# Designing a minibinder against a cystatin domain

The target is a cystatin domain-containing protein from a bilaterian animal, and the sequence shown may be just one domain of it.

Target sequence: MMCGGTSDVKSADEEIQSIVNQVKNAAEEKAGKKFDTFVAVQYKSQVVAGTNYFVKVNVGDSHIHLRVFKPLPHTGASAELSDLQKGKTVDDPIEYF

The binder is a helical miniprotein of 85 residues.

Starting sequence: GNLNFGGGKLSLRDLYLALRLIKRYLENGEVDKAIEFMKRVVDRFPEEYREVSREHLELVIKEPEPARRGLEDALPFLRREVARQ

Predicted structure:
Amino acid sequence: MMCGGTSDVKSADEEIQSIVNQVKNAAEEKAGKKFDTFVAVQYKSQVVAGTNYFVKVNVGDSHIHLRVFKPLPHTGASAELSDLQKGKTVDDPIEYF
Amino acid sequence: GNLNFGGGKLSLRDLYLALRLIKRYLENGEVDKAIEFMKRVVDRFPEEYREVSREHLELVIKEPEPARRGLEDALPFLRREVARQ
Repeated sequence: MMCGGTSDVKSADEEIQSIVNQVKNAAEEKAGKKFDTFVAVQYKSQVVAGTNYFVKVNVGDSHIHLRVFKPLPHTGASAELSDLQKGKTVDDPIEYF
Repeated sequence: GNLNFGGGKLSLRDLYLALRLIKRYLENGEVDKAIEFMKRVVDRFPEEYREVSREHLELVIKEPEPARRGLEDALPFLRREVARQ
């Protein structure tokens, strides 16, 4: 049973790591702390005039989930952080938020 | 607003306005109207946005609330792009 026109969970790759790196400073600001570890682990995606990525990120002592909007490539625009969930574990499923 | 688009190719501004209307339909629970409208215009959107908009239409059909929420991210970006023209 697939939920809602989005991808299955995928392992993060270099492209996803690059996308979350673009929003790392915004994530630190929203979380109120600096992250010495910031490693994308898994993600889901959904297409809306660009792509929304829902990314599980290892921040060392815990995980966070990021909602990131990436505009279409032709625009040349950087990814934007839309939302963040703290206090996650590696086993918490990625859900839409 | 004036959302009676002409018969030709649509501009980036037209895409922005169309997606605003779709978001308004979804906010009001008028999912069928959102679907009907998008089917009428999606093939006329700017070329770079046609495929992604067809995928978004599928999301509107299957999961209207996630589709509506995604427009909250996309619309501010598109507004800025229109302003740069």

The site on the target spans a strand carrying Gln46 and Val47, the adjoining Val48–Gly50 loop, a strand face bearing Arg67 and Phe69, and the stretch from Pro71 to Ala77. The binder meets it with helices 3 and 4.

All structures here are computed, and the effects on binding are estimates drawn from them, untested by experiment. Each design is made from, and compared with, the best one so far, called the parent.

## Contacts along helices 3 and 4

The first design is Phe77Thr, in helix 4, where the binder's ring lies against target Phe69, Pro71, Thr75 and Ala77. The substitution is predicted to impair binding severely, and the starting sequence remains the parent. No reliable bound arrangement emerges. A small, polar threonine probably cannot cover the largely nonpolar patch that the ring spans.

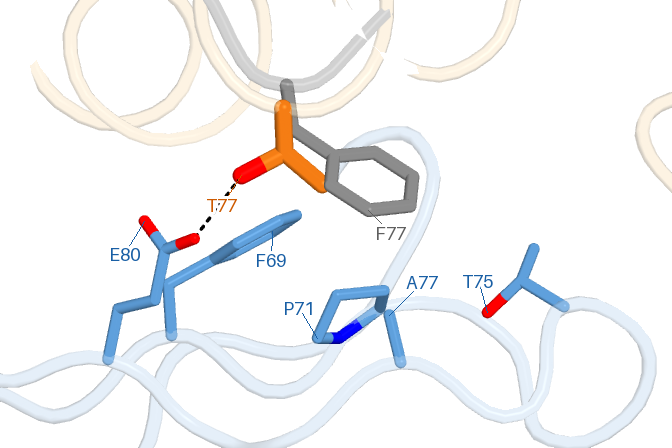
Phe77Thr beside target Phe69, Pro71, Thr75 and Ala77, with the old side chain in gray, the new one in orange and target residues in blue. Throughout, dashed lines are the polar contacts of just the one model drawn; only those that persist from model to model count as bonds in the text.

Leu59Asn changes a helix 3 residue that rests against target Gln46. This design is predicted to improve binding and becomes the parent. Asn59 only grazes target Gly5, Gln46 and Val47, while the backbone of binder Pro66 gains a hydrogen bond to Gln46. A smaller, polar neighbor may leave the glutamine better placed to make that bond.

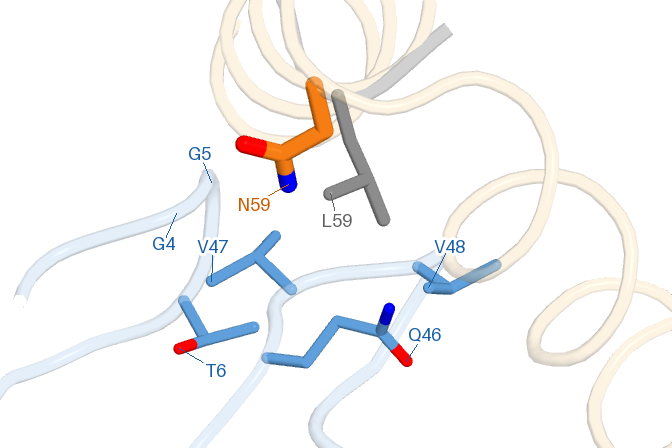
Leu59Asn near target Gly5, Gln46 and Val47.

Next, Tyr49Ile and Ala74Leu are made together. Tyr49, in helix 3, contacts target Ala49, Leu72 and His74, and Ala74, in helix 4, sits against target Val48 and Phe69. Binding is predicted to be greatly impaired, so the pair is dropped. The model cannot place this binder with confidence. Isoleucine may lack the ring's reach, or leucine may crowd a tight space, but the two effects cannot be separated.

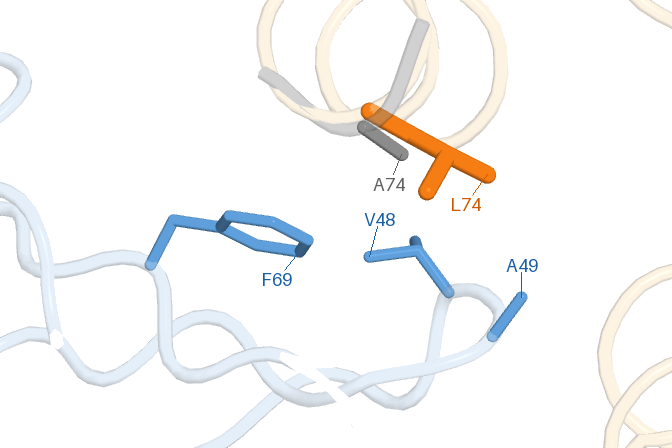
Ala74Leu with target Val48, Ala49 and Phe69.

Glu48Val alters a helix 3 side chain that leans on target His74. It is predicted to impair binding, and the parent stands. The valine still touches His74, so the contacts offer little explanation. Glutamate may be a better electrostatic partner for histidine, and it generally suits a helix better than β-branched valine does.

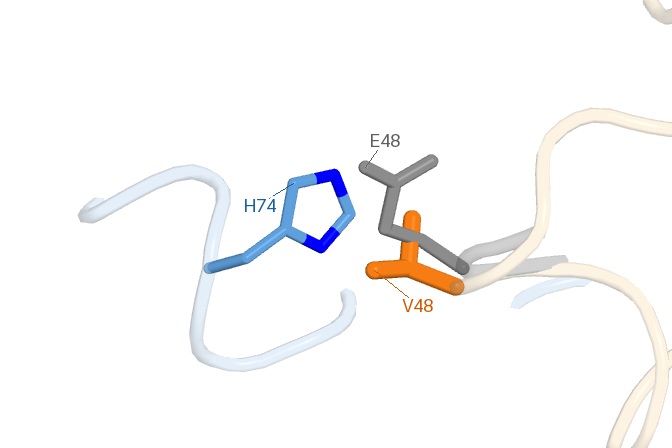
Glu48Val next to target His74.

## Helix 4 and the strand face

Asp73Glu comes with Ala74Gly. In the parent, Asp73 forms a salt bridge with target Arg67, hydrogen bonds to Asn52 and Ser82, and touches Phe69, while Ala74 meets target Val48 and Phe69. Together the substitutions are predicted to impair binding sharply, and neither is kept.

Glu73 retains those contacts except the ones to Asn52, and Gly74 only brushes target Val48, Ala49 and Phe69. The binder shifts: its Asn59 and Glu63 settle against target Gln46 and Tyr96, but its Glu48 and Tyr49 leave target His74, and Tyr49 also leaves Ala49. The longer acid, the missing methyl group or glycine's flexibility could each help unseat it.

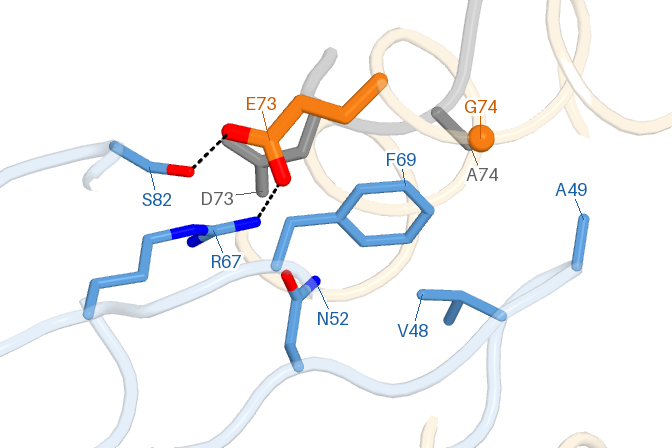
Asp73Glu and Ala74Gly with target Val48, Asn52, Arg67, Phe69 and Ser82.

Ala67Gln enlarges a helix 4 residue that has only a glancing contact with target Gln46. The design is predicted to impair binding and is set aside. The glutamine skims target Gln46, Val47 and Val48 without packing firmly, and binder His56 loses its contact with Val48. The added bulk seems to disturb an existing fit without supplying a new one.

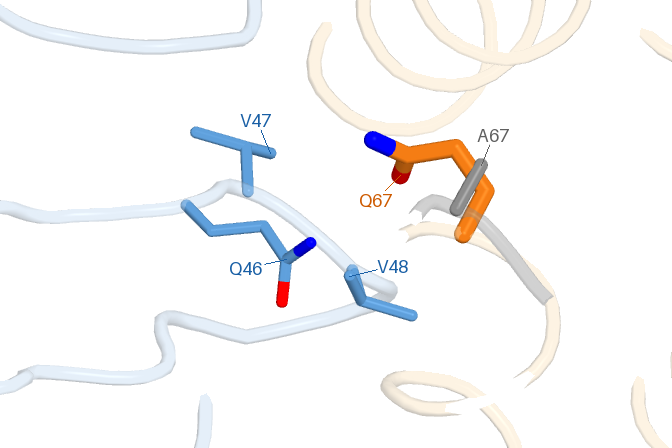
Ala67Gln near target Gln46, Val47 and Val48.

Pro66Ile and Asp73Pro both fall in helix 4. Pro66 makes its backbone hydrogen bond to target Gln46, and Asp73 has its polar network with target Asn52, Arg67 and Ser82. The combination is predicted to improve binding, and it is carried forward as the parent.

Ile66 keeps the backbone bond and adds packing against target Tyr96, while Pro73 lies on target Arg67, Phe69 and Ser82. The aspartate's former partners find replacements: the backbone of binder Gly70 hydrogen bonds to Asn52, and binder Glu72 takes over the salt bridge to Arg67. Binder Arg69 leaves target Arg67, plausibly easing repulsion between like charges, and binder Ala74 loses touch with target Val48. Added nonpolar contact with little polar cost may explain the gain, though neither substitution can be credited alone.

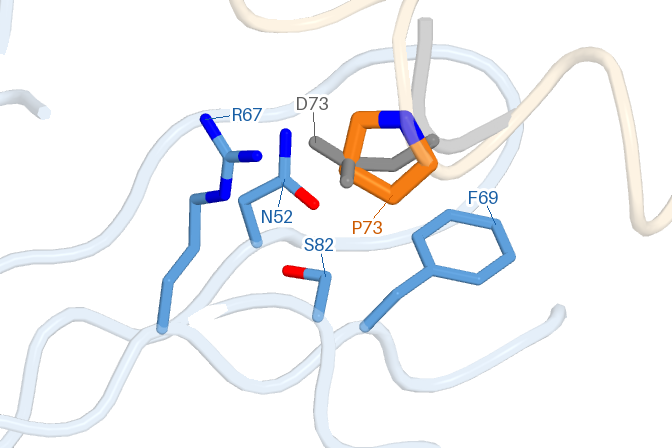
Asp73Pro with target Asn52, Arg67, Phe69 and Ser82.

## Around the target's Val48

His56Asp replaces a helix 3 ring that rests on target Val48. Here the change is predicted to impair binding, leaving the parent in place. Asp56 still touches Val48 and adds hydrogen bonds to the target backbone at Val48 and Ala49. Elsewhere, the backbone of binder Arg69 bonds to target Arg67, and binder Pro73 loses target Ser82. The new bonds may not repay the cost of stripping water from a charged group beside a nonpolar loop.

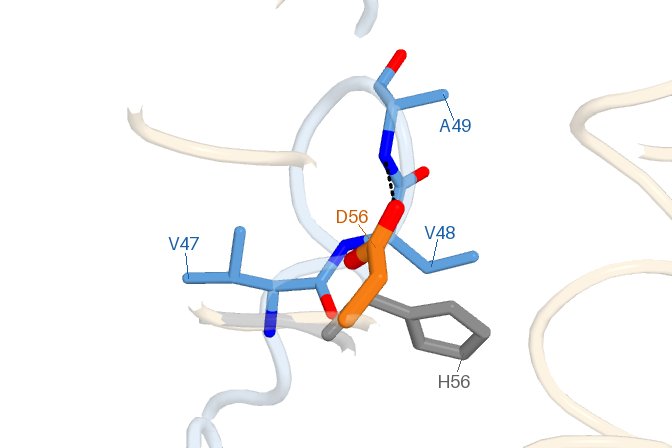
His56Asp beside target Val47, Val48 and Ala49.

Binder Leu71 contacts the same valine from helix 4, and the next design is Leu71Phe. It is predicted to impair binding and is not retained. The ring packs on target Val48, as does binder Ala74 once more, and the Arg69 backbone bond to target Arg67 appears. However, binder Glu72 loses its salt bridge and Pro73 parts from target Ser82. The larger side chain probably nudges helix 4 out of its seat on the strands.

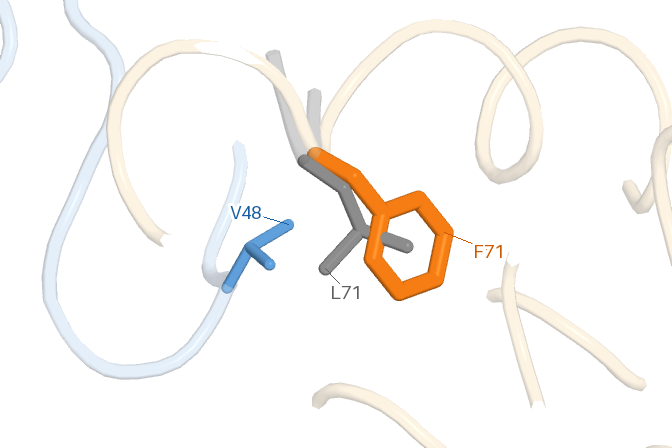
Leu71Phe against target Val48.

## The length of helix 4

Arg69Trp changes a binder residue that now lies against Phe97, the target's C-terminal residue. Binding is predicted to be much impaired, and the substitution is discarded. Trp69 packs on target Tyr96 and Phe97, and its backbone bonds to target Arg67, but the Glu72 salt bridge and the contact between Pro73 and target Ser82 disappear. Extra aromatic packing apparently cannot make up for what is lost.

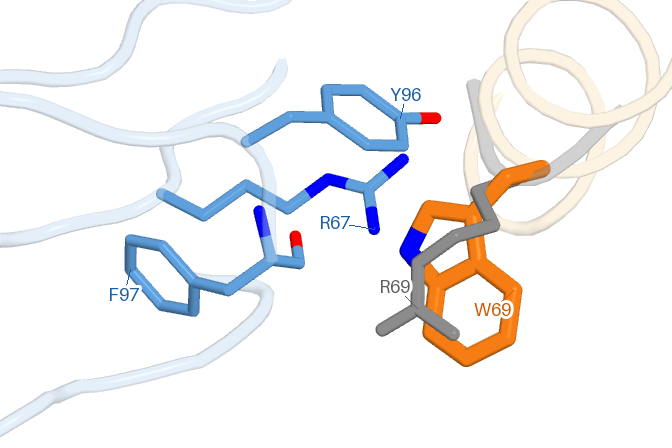
Arg69Trp with target Arg67, Tyr96 and Phe97.

Farther along the helix, Glu81Met replaces a residue that only just reaches target Thr75. Predicted binding is essentially unchanged, so the parent stays. Met81 packs on Thr75, and binder Arg69 gains a hydrogen bond to the backbone of target Tyr96. The methionine's contact may be too peripheral to matter.

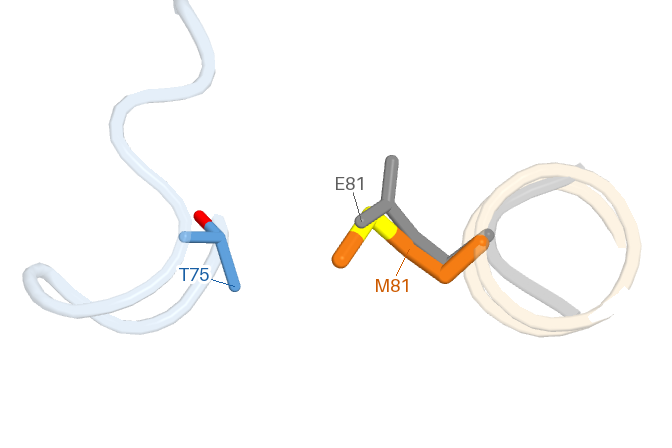
Glu81Met near target Thr75.

Arg69Leu returns to the binder arginine that rests on target Phe97. This design is predicted to impair binding markedly and is left behind. Leu69 makes the backbone bond to target Arg67 but no longer packs on Phe97. Since tryptophan keeps that packing and also fares badly, nonpolar contact alone seems insufficient. Both substitutions remove a flexible, positive side chain, which may complement the target's nearby terminal carboxylate.

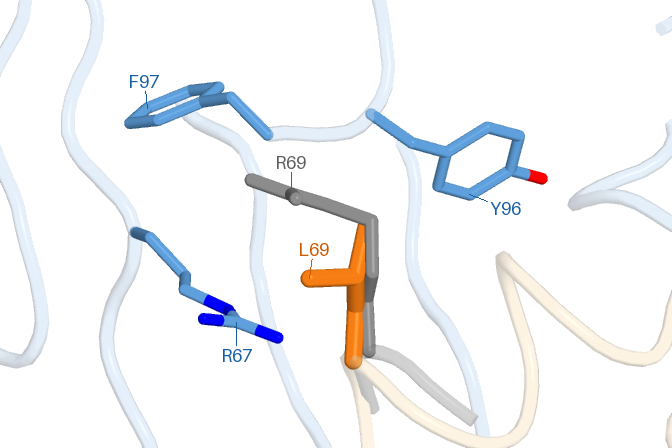
Arg69Leu with target Arg67, Tyr96 and Phe97.

Gly70Trp puts the largest side chain at a position where the binder backbone hydrogen bonds to target Asn52. It is predicted to impair binding drastically, and glycine is retained. No dependable complex is modeled. The backbone approaches the target so closely here that an indole ring probably has nowhere to go.

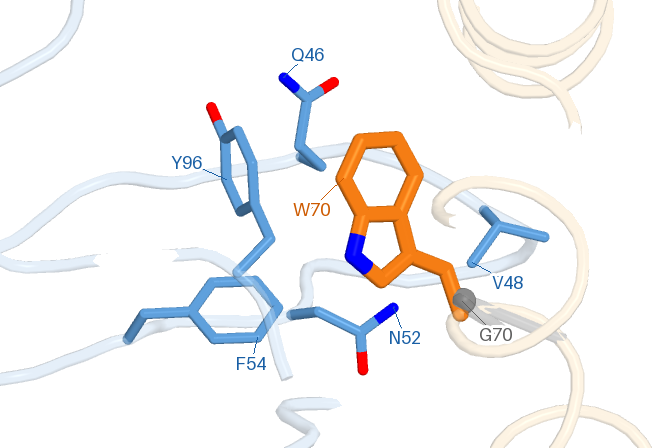
Gly70Trp among target Gln46, Val48, Asn52, Phe54 and Tyr96.

## The helices behind the interface

Arg13Glu reverses a charge in helix 1, at a position with no persistent target contact. The substitution is predicted to leave binding about the same and is not adopted. Glu13 also stays clear of the target, which probably explains why its charge matters so little.

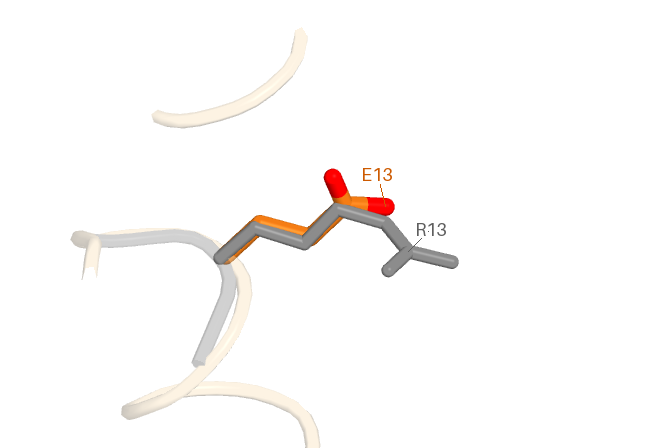
Arg13Glu, with no target residue close enough to be drawn.

Met38Tyr, in helix 2, changes another residue without a steady target contact. It is predicted to improve binding, and this design becomes the parent. Tyr38 makes no lasting contact with the target either, but binder Asn59 gains a hydrogen bond to target Gln46. The tyrosine may adjust packing within the binder and so reposition helix 3, although the contacts do not establish this.

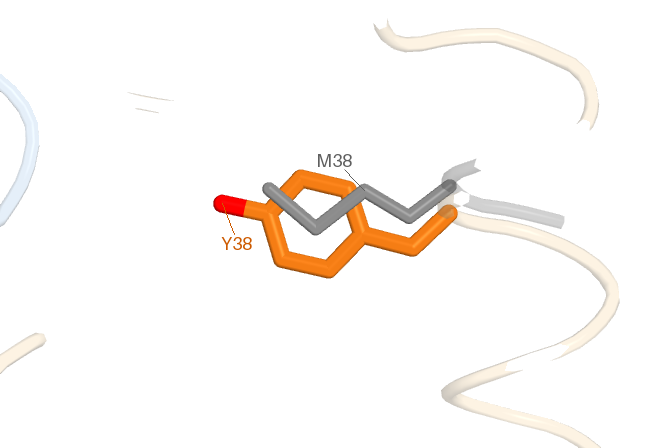
Met38Tyr, with no target residue near enough to appear.

## The Phe69 patch and Val47

Phe77Met offers a flexible nonpolar chain in place of the binder ring that covers target Phe69, Pro71, Thr75 and Ala77. The design is predicted to impair binding, and phenylalanine stays. Met77 reaches only Phe69 and Pro71. Binder Pro73 again loses target Ser82, and the Arg69 backbone again bonds to target Arg67. Taken with the threonine design, this suggests that the patch needs both nonpolar character and the breadth of a ring.

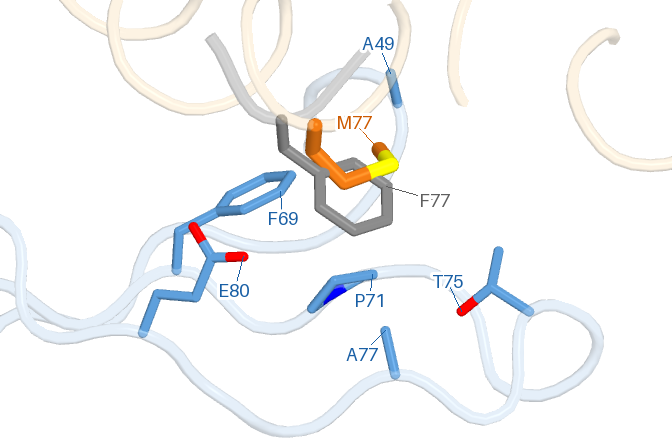
Phe77Met with target Phe69, Pro71, Thr75 and Ala77.

Glu55Gln removes the charge from a helix 3 residue lying against target Val47. It makes no appreciable difference to predicted binding, and the parent is kept. Gln55 touches Val47 too, suggesting that the contact depends on the shape the two side chains share.

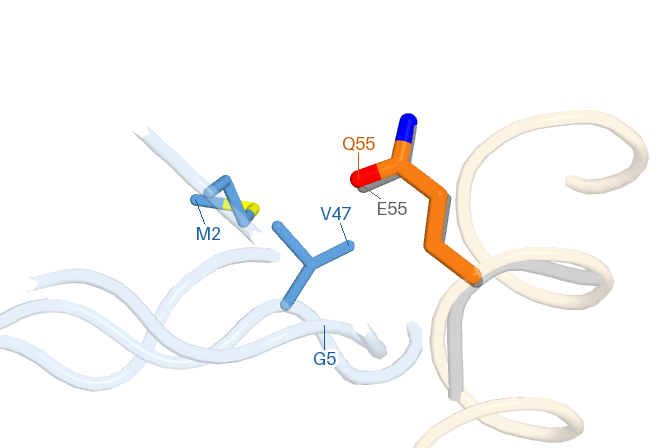
Glu55Gln near target Met2, Gly5 and Val47.

## The whole interface

The best design overall carries Met38Tyr, Leu59Asn, Pro66Ile and Asp73Pro. It is predicted to bind far better than the starting sequence, and its interface is modeled with confidence.

Final sequence: GNLNFGGGKLSLRDLYLALRLIKRYLENGEVDKAIEFYKRVVDRFPEEYREVSREHLENVIKEPEIARRGLEPALPFLRREVARQ

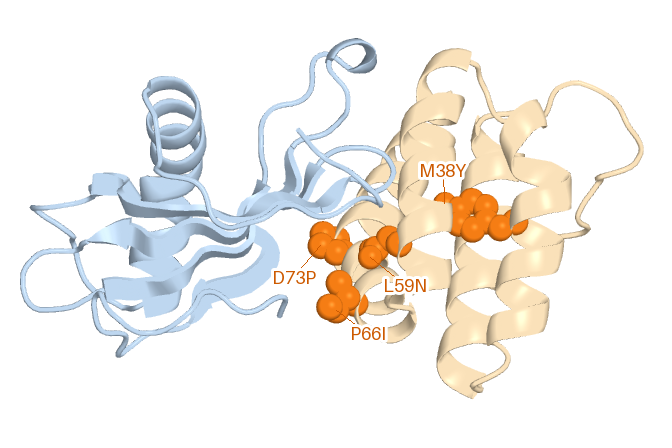
The final complex, with the target in pale blue, the binder in pale orange and side chains that differ from the start as orange spheres.

The predictions favor a binder that fits closely over the target's nonpolar surfaces. On helix 4, that means a broad ring at position 77 for the patch around target Phe69, leucine at 71 against target Val48, and small residues at 67 and 70. Isoleucine at 66 and proline at 73 are favored as a pair, with Glu72 meeting target Arg67. Arginine is preferred at 69, beside target Phe97, and binder Arg80 pairs with target Glu80.

On helix 3, the predictions favor glutamate at 48 beside target His74, histidine at 56 on target Val48, and asparagine at 59, which in the final model hydrogen bonds to target Gln46 and the Gly4 backbone. Position 55 accepts glutamate or glutamine, and tyrosine at 38 appears to help from behind the interface. Binder Tyr49 and Ala74 are sensible to keep, although neither is changed in isolation.

The models disfavor added bulk where helix 4 runs close to the target, a smaller side chain at 77, an acid at 56 and a nonpolar replacement at 69. They also caution against valuing every new contact, since several designs gain hydrogen bonds or packing, loosen the fit at target Ser82, and are predicted to bind less well.